Biochemist: This site on a Fido domain-containing protein mixes greasy helical surfaces with charged side chains. How does a binder cover the first without stranding the second away from water?

The target sequence: MTQYLTTNDLVAIAHLTMGGKALIRDAGLIDSAAHRPQATAFGQDAYPDLHVKAAALLHSVLRNHPLVDGNKRLAWVACRTFLALNGADFTPDVNEATEFVLAVAACDEDDLDKIASVLRARTA

The starting minibinder, 66 residues long: SIQEKAKLFLEKAKEYAADPTQELSDEAAELYDSITGDGFAEFLRRLRDGDLNDDNEDDRFFFRLN

Structure prediction before any mutation:
Amino acid sequence: MTQYLTTNDLVAIAHLTMGGKALIRDAGLIDSAAHRPQATAFGQDAYPDLHVKAAALLHSVLRNHPLVDGNKRLAWVACRTFLALNGADFTPDVNEATEFVLAVAACDEDDLDKIASVLRARTA
Amino acid sequence: SIQEKAKLFLEKAKEYAADPTQELSDEAAELYDSITGDGFAEFLRRLRDGDLNDDNEDDRFFFRLN
């Protein structure tokens, strides 16, 4: 059974990655990001694949900017923690991770299935 | 297991969220580094010490650790 990060988990991660109190621009967007991986449509899982769920979480944070600062850090740590919580060890090369996160944040990468394939290719 | 490490990391993160003005634990940083493998503990330590002054520079540093 898939384990999901809660809204409080994301807030906690945000504080941790900022080294103190994270400034939340829009708490509703944090809640949205937390619930997106478990979204359903007509009783069906909108993102049935674990790595597509992780991609949806990453994408939501990077594109919607729930924090004043540190959205890239939150997205990265939340994505890795979500995969780890479900037994998947996502271990990319640092340069690949940088390019990947920047591409998603800049709207150059918007295809969740492509994002998920990148995550899967670097998951043990 | 990596699942157990992730759960413990989340428990430690929530502990900090209850009082985000407290200092970050080296234990929490080391625990997360054990599941991510690359430079997260150093990144958290530098945030704690106040060395990172620009978010754009923070992003570059965070993703350049090897």
């Amino acid at each position: 059974m898939t384990q999901y990060l809660t809204t409080n988990d994301l807030v906690a991660i945000a504080h941790l990655t900022m080294g103190g109190k994270a400034l939340i621009r829009d708490a509703g967007l944090i809640d949205s990001a937390a619930h997106r991986p478990q979204a359903t449509a007509f009783g069906q899982d909108a993102y049935p694949d674990l790595h597509v769920k992780a991609a949806a979480l990453l994408h939501s944070v990077l594109r919607n900017h729930p924090l004043v600062d540190g959205n890239k850090r939150l997205a990265w740590v939340a994505c890795r923690t979500f995969l780890a919580l479900n037994g998947a060890d996502f271990t990319p090369d640092v340069n690949e991770a940088t390019e990947f996160v920047l591409a998603v944040a800049a709207c150059d990468e918007d295809d969740l299935d492509k994002i998920a394939s990148v995550l899967r290719a670097r998951t043990a | 297991s990596i699942q157990e490490k992730a759960k413990l990391f989340l428990e430690k993160a929530k502990e900090y969220a209850a009082d985000p003005t407290q200092e970050l634990s080296d234990e929490a940083a080391e625990l997360y580094d054990s599941i991510t493998g690359d430079g997260f503990a150093e990144f958290l330590r530098r945030l704690r010490d106040g060395d990172l002054n620009d978010d754009n520079e923070d992003d570059r540093f965070f993703f350049r650790l090897n």

Structural biologist: We can compare variants, each against the best so far, which is the reference. Every structure and every effect on binding here is computed, not measured.

Biochemist: The first trial pairs L10F with L47F. What do those leucines touch, and what happens?

Structural biologist: Binder L10, in helix 1, sits among target L5, D9, I13, T81 and L85, while L47, in helix 3, meets target M18. Predicted affinity falls sharply. The binder cannot be placed reliably, so crowding by either ring is only a guess.

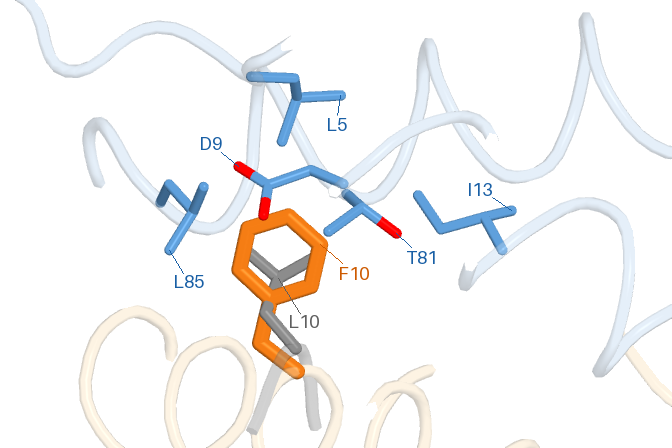
L10F, with the old side chain gray, the new one orange, and target L5, D9, I13, T81 and L85 blue. These views use one predicted model apiece and draw its polar contacts as dashes; the text counts only contacts that most of the models share.

Biochemist: What about D59V and F62W, in helix 4?

Structural biologist: D59 forms a salt bridge with target K72, and F62 rests against target W76. The modelled interface improves greatly, making this the reference. The binder shifts: W62 contacts target W76 and V77 and makes a backbone hydrogen bond to R73, V59 has no lasting partner, and binder F61 reaches target W76 and A97. The larger indole may fit this surface better, but neither change is tested alone.

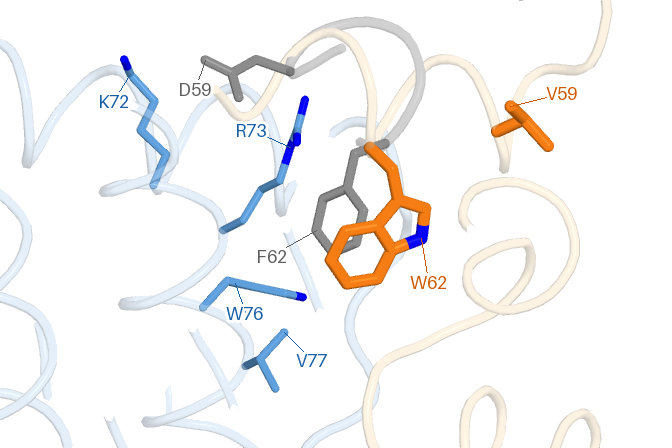
F62W and D59V with target K72, R73, W76 and V77.

Biochemist: And D38F, in the loop after helix 2?

Structural biologist: D38 has no consistent partner on the target. With phenylalanine, the design is predicted to bind more tightly and becomes the reference. The ring lies against target W76, D93, V94 and A97, probably burying nonpolar surface that a carboxylate suits poorly.

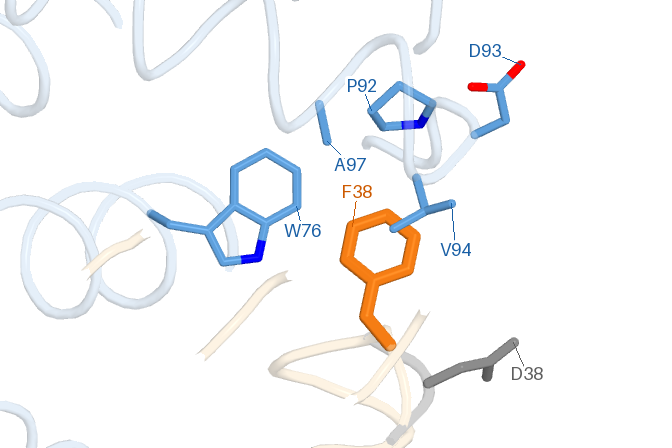
D38F beside target W76, D93, V94 and A97.

Biochemist: How does L65F fare in helix 4?

Structural biologist: L65 touches target K72, R73, W76 and V101, with a hydrogen bond between its backbone and that of R73. The modelled interaction gets much weaker. F65 reaches target T98 and L102 but leaves W76, suggesting that the ring cannot settle where leucine does.

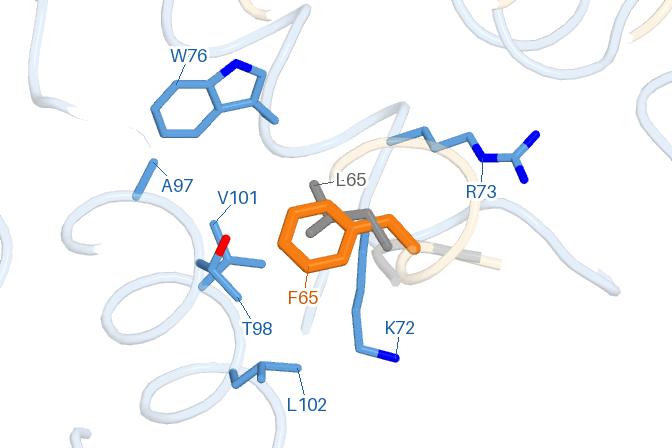
L65F among target K72, R73, W76, T98, V101 and L102.

Biochemist: What comes of F63M with N66L?

Structural biologist: F63 only grazes target R73, while the terminal N66 hydrogen-bonds to target D69 and R73. Predicted affinity holds about level. M63 stays peripheral, and L66 contacts target M18 and R73, with a backbone hydrogen bond to K72. The new contacts may offset the lost ones.

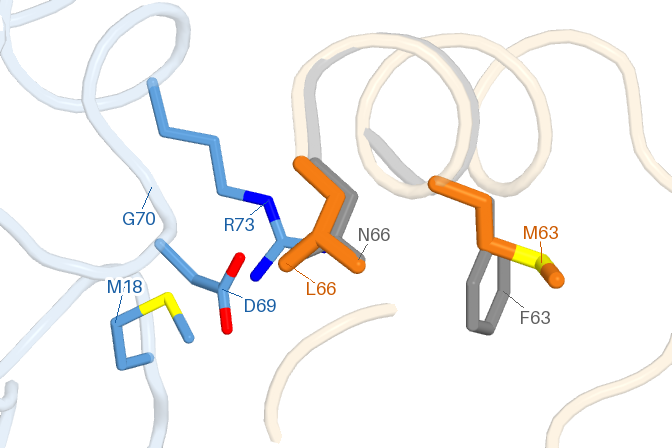
N66L and F63M near target M18, D69, G70 and R73.

Biochemist: And P20L, in the loop after helix 1?

Structural biologist: Binder P20 touches target G20. The modelled interface is about as good as before. Leucine also reaches target H15 and K21, but these contacts may be too exposed to matter.

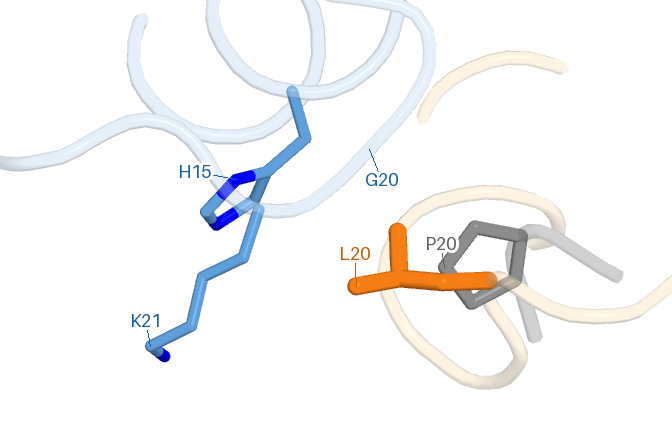
P20L with target H15, G20 and K21.

Biochemist: Suppose L10R comes with T36W?

Structural biologist: L10 occupies its largely nonpolar patch, and T36, in helix 2, touches target V77 and makes backbone hydrogen bonds to W76 and R80. This variant is predicted to bind more weakly. R10 keeps target D9 and L85 but loses L5, I13 and T81. W36 meets target V77, R80 and T81 without those hydrogen bonds. Either loss could be responsible.

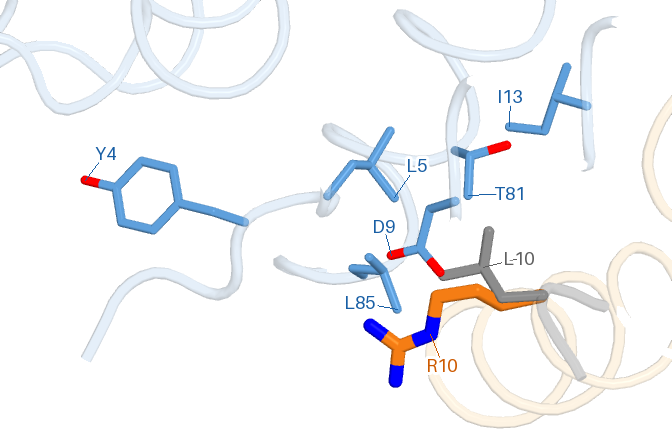
L10R amid target L5, D9, I13, T81 and L85.

Biochemist: What about L10Y with I35E?

Structural biologist: L10 starts in the same patch, while I35, in helix 2, contacts target T81 and makes a backbone hydrogen bond to R80. The modelled interface deteriorates markedly. Y10 hydrogen-bonds to target D9 but gives up I13, T81 and L85, and E35 disengages. Binder Y16 also loses its hydrogen bonds to target G19 and G20. Reduced nonpolar burial at either changed position is a plausible cause.

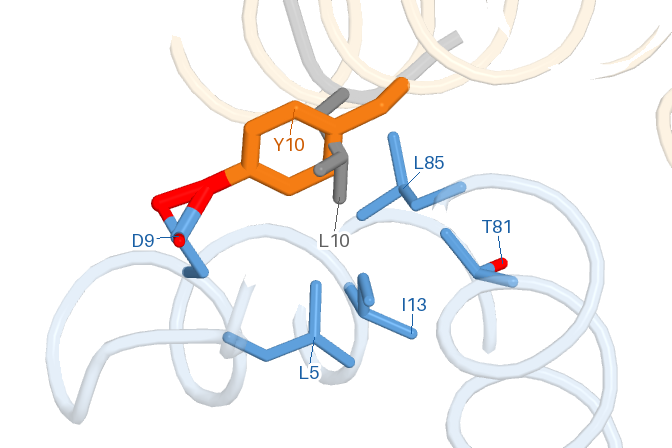
L10Y with target L5, D9, I13, T81 and L85.

Biochemist: How about Q3N, early in helix 1?

Structural biologist: Q3 lies against target L85 and G87. Predicted affinity hardly moves. N3 keeps target L85, and its backbone hydrogen-bonds to that of A84, so side-chain length seems unimportant here.

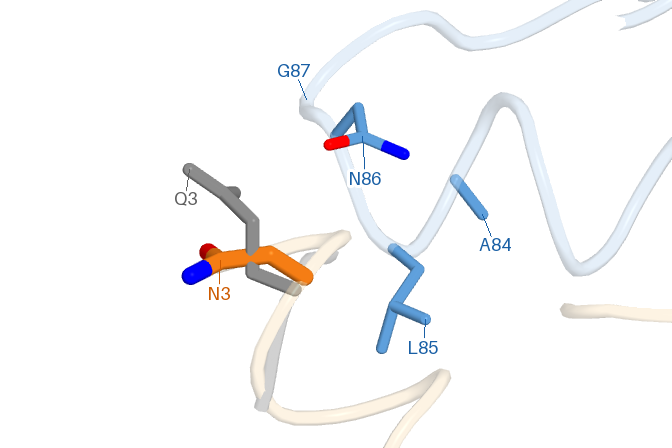
Q3N beside target A84, L85, N86 and G87.

Biochemist: And F61L, in helix 4?

Structural biologist: In the reference, F61 spans target W76, V94, A97 and T98. The modelled interaction gets weaker. Leucine retains only V94, which suggests that covering this patch takes the breadth of a ring.

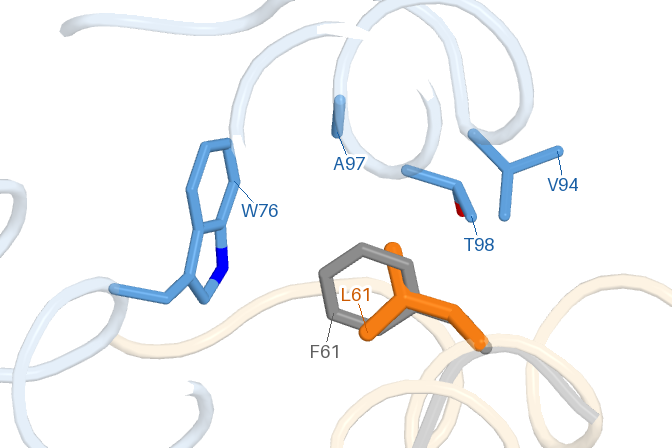
F61L with target W76, V94, A97 and T98.

Biochemist: What happens when F38W accompanies L65F?

Structural biologist: F38 covers target W76, D93, V94 and A97, and L65 contacts target K72, R73, W76 and V101. Predicted affinity falls steeply. W38 keeps its partners and adds target P92, whereas F65 again loses W76. Since L65F alone is very costly, it could explain the result, leaving tryptophan's effect uncertain.

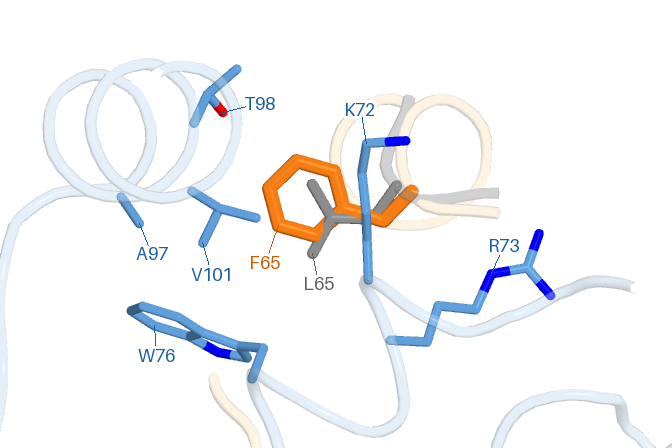
L65F beside target K72, R73, W76, T98 and V101.

Biochemist: What does F43Y do in helix 3?

Structural biologist: F43 leans on target R73. The variant is predicted to bind about as tightly as the reference. Tyrosine adds hydrogen bonds to R73 and the backbone of target T17, perhaps only repaying the cost of taking its hydroxyl out of water.

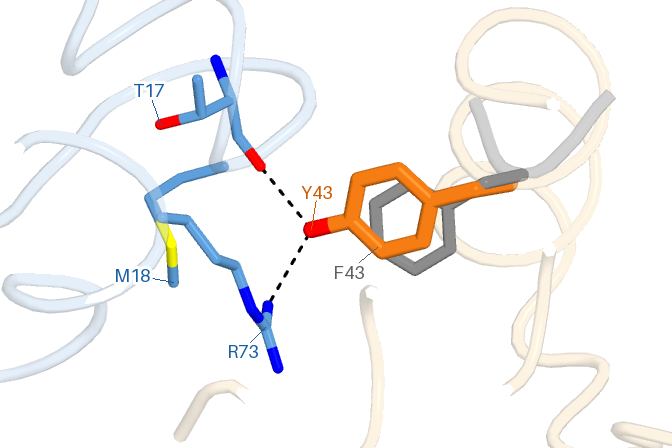
F43Y near target T17, M18 and R73.

Biochemist: And A6M together with F38I?

Structural biologist: A6, in helix 1, meets target A84 and L85, and F38 covers the patch around target W76 and V94. The modelled interaction becomes far weaker. M6 adds target T81, but I38 holds only V94. Losing the ring's coverage is a likely cause, although methionine may also disturb helix 1, where binder F9 loses target T81.

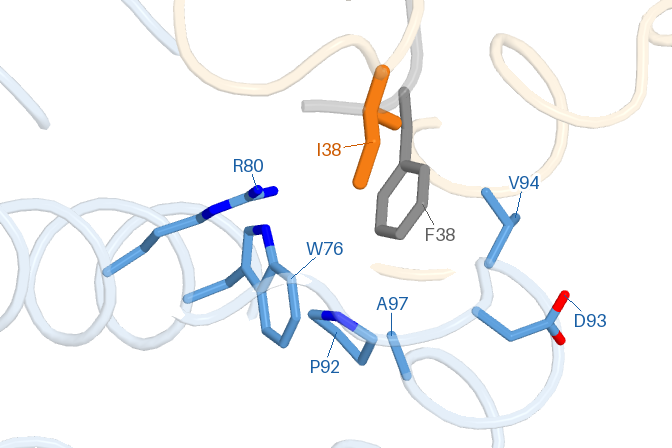
F38I with target W76, D93, V94 and A97.

Biochemist: What about F38Y by itself?

Structural biologist: F38 again starts against target W76, D93, V94 and A97. Predicted affinity falls. Tyrosine hydrogen-bonds to the backbone of target P92 and keeps all those partners except D93. The new bond may not compensate for burying a hydroxyl.

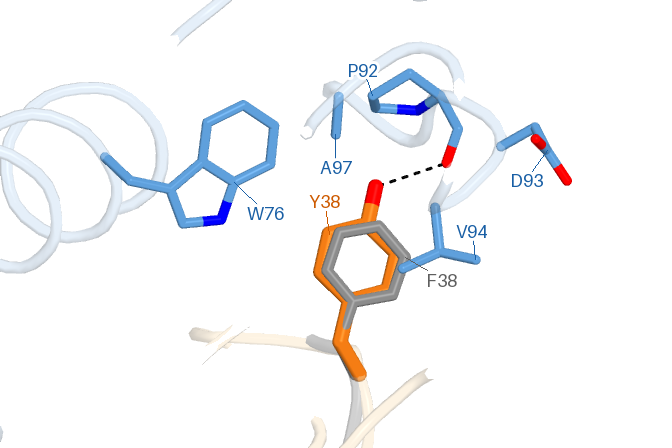
F38Y among target W76, P92, D93, V94 and A97.

Biochemist: How does A13K with L65E turn out?

Structural biologist: Binder A13, in helix 1, touches target A12, and L65 sits by target W76 and V101. The modelled interface deteriorates severely. K13 forms a salt bridge with target D9, while binder K14 loses its own. E65 leaves W76 and V101, hydrogen-bonds to the target backbone at N71 and K72, and approaches the acidic D69. Repulsion and lost burial probably contribute, though the two changes cannot be separated.

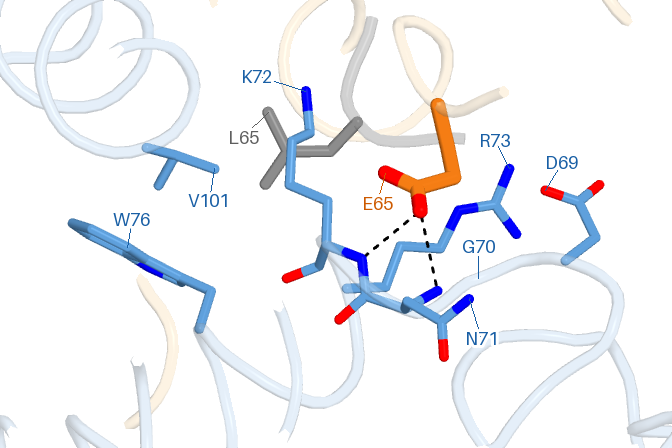
L65E with target D69, N71, K72, W76 and V101.

Biochemist: And K14R, in helix 1?

Structural biologist: K14 pairs with target D9 and touches A12. Predicted affinity is essentially unchanged. Arginine keeps the salt bridge, so either positive side chain seems to serve.

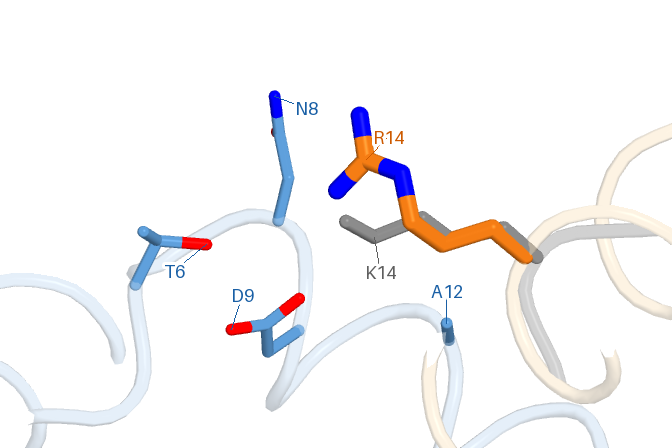
K14R near target T6, N8, D9 and A12.

Biochemist: What about I2M?

Structural biologist: I2, at the start of helix 1, contacts target A84 and G87. The modelled interaction stays about as strong. Methionine extends to target A88 and D89, probably burying little at this edge.

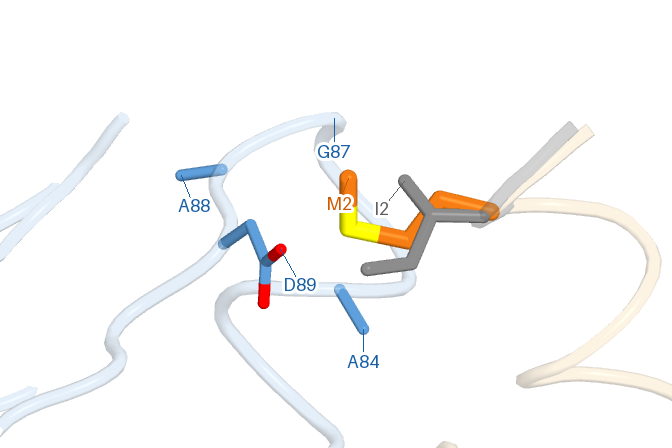
I2M beside target A84, G87, A88 and D89.

Biochemist: Which design ranks highest overall?

Structural biologist: The one carrying D38F, D59V and F62W. Its interface is modelled with confidence, and it is predicted to bind far more tightly than the start.

Its sequence: SIQEKAKLFLEKAKEYAADPTQELSDEAAELYDSITGFGFAEFLRRLRDGDLNDDNEDVRFWFRLN

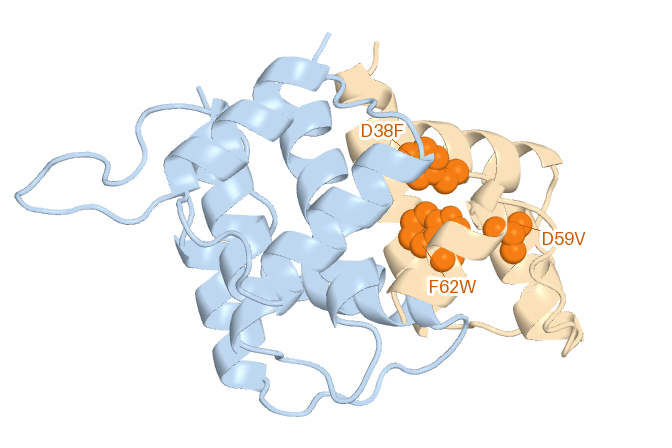
The final complex, with the target pale blue, the binder pale orange, and side chains differing from the start as orange spheres.

Biochemist: So what does this target want from a binder?

Structural biologist: The predictions favor well-fitted nonpolar coverage around target W76: phenylalanine at binder positions 38 and 61, leucine at 65, and tryptophan at 62, tested only alongside valine at 59. In helix 1, they support keeping leucine at 10, although its replacements all come with other changes, and they accept lysine or arginine at 14, facing target D9. Binder positions 2, 3, 20, 43, 63 and 66 tolerate the changes tried.

They argue against tyrosine and probably isoleucine at 38, leucine at 61, and phenylalanine or probably an acid at 65. Extra hydrogen bonds and contacts at the rim do not by themselves raise predicted affinity.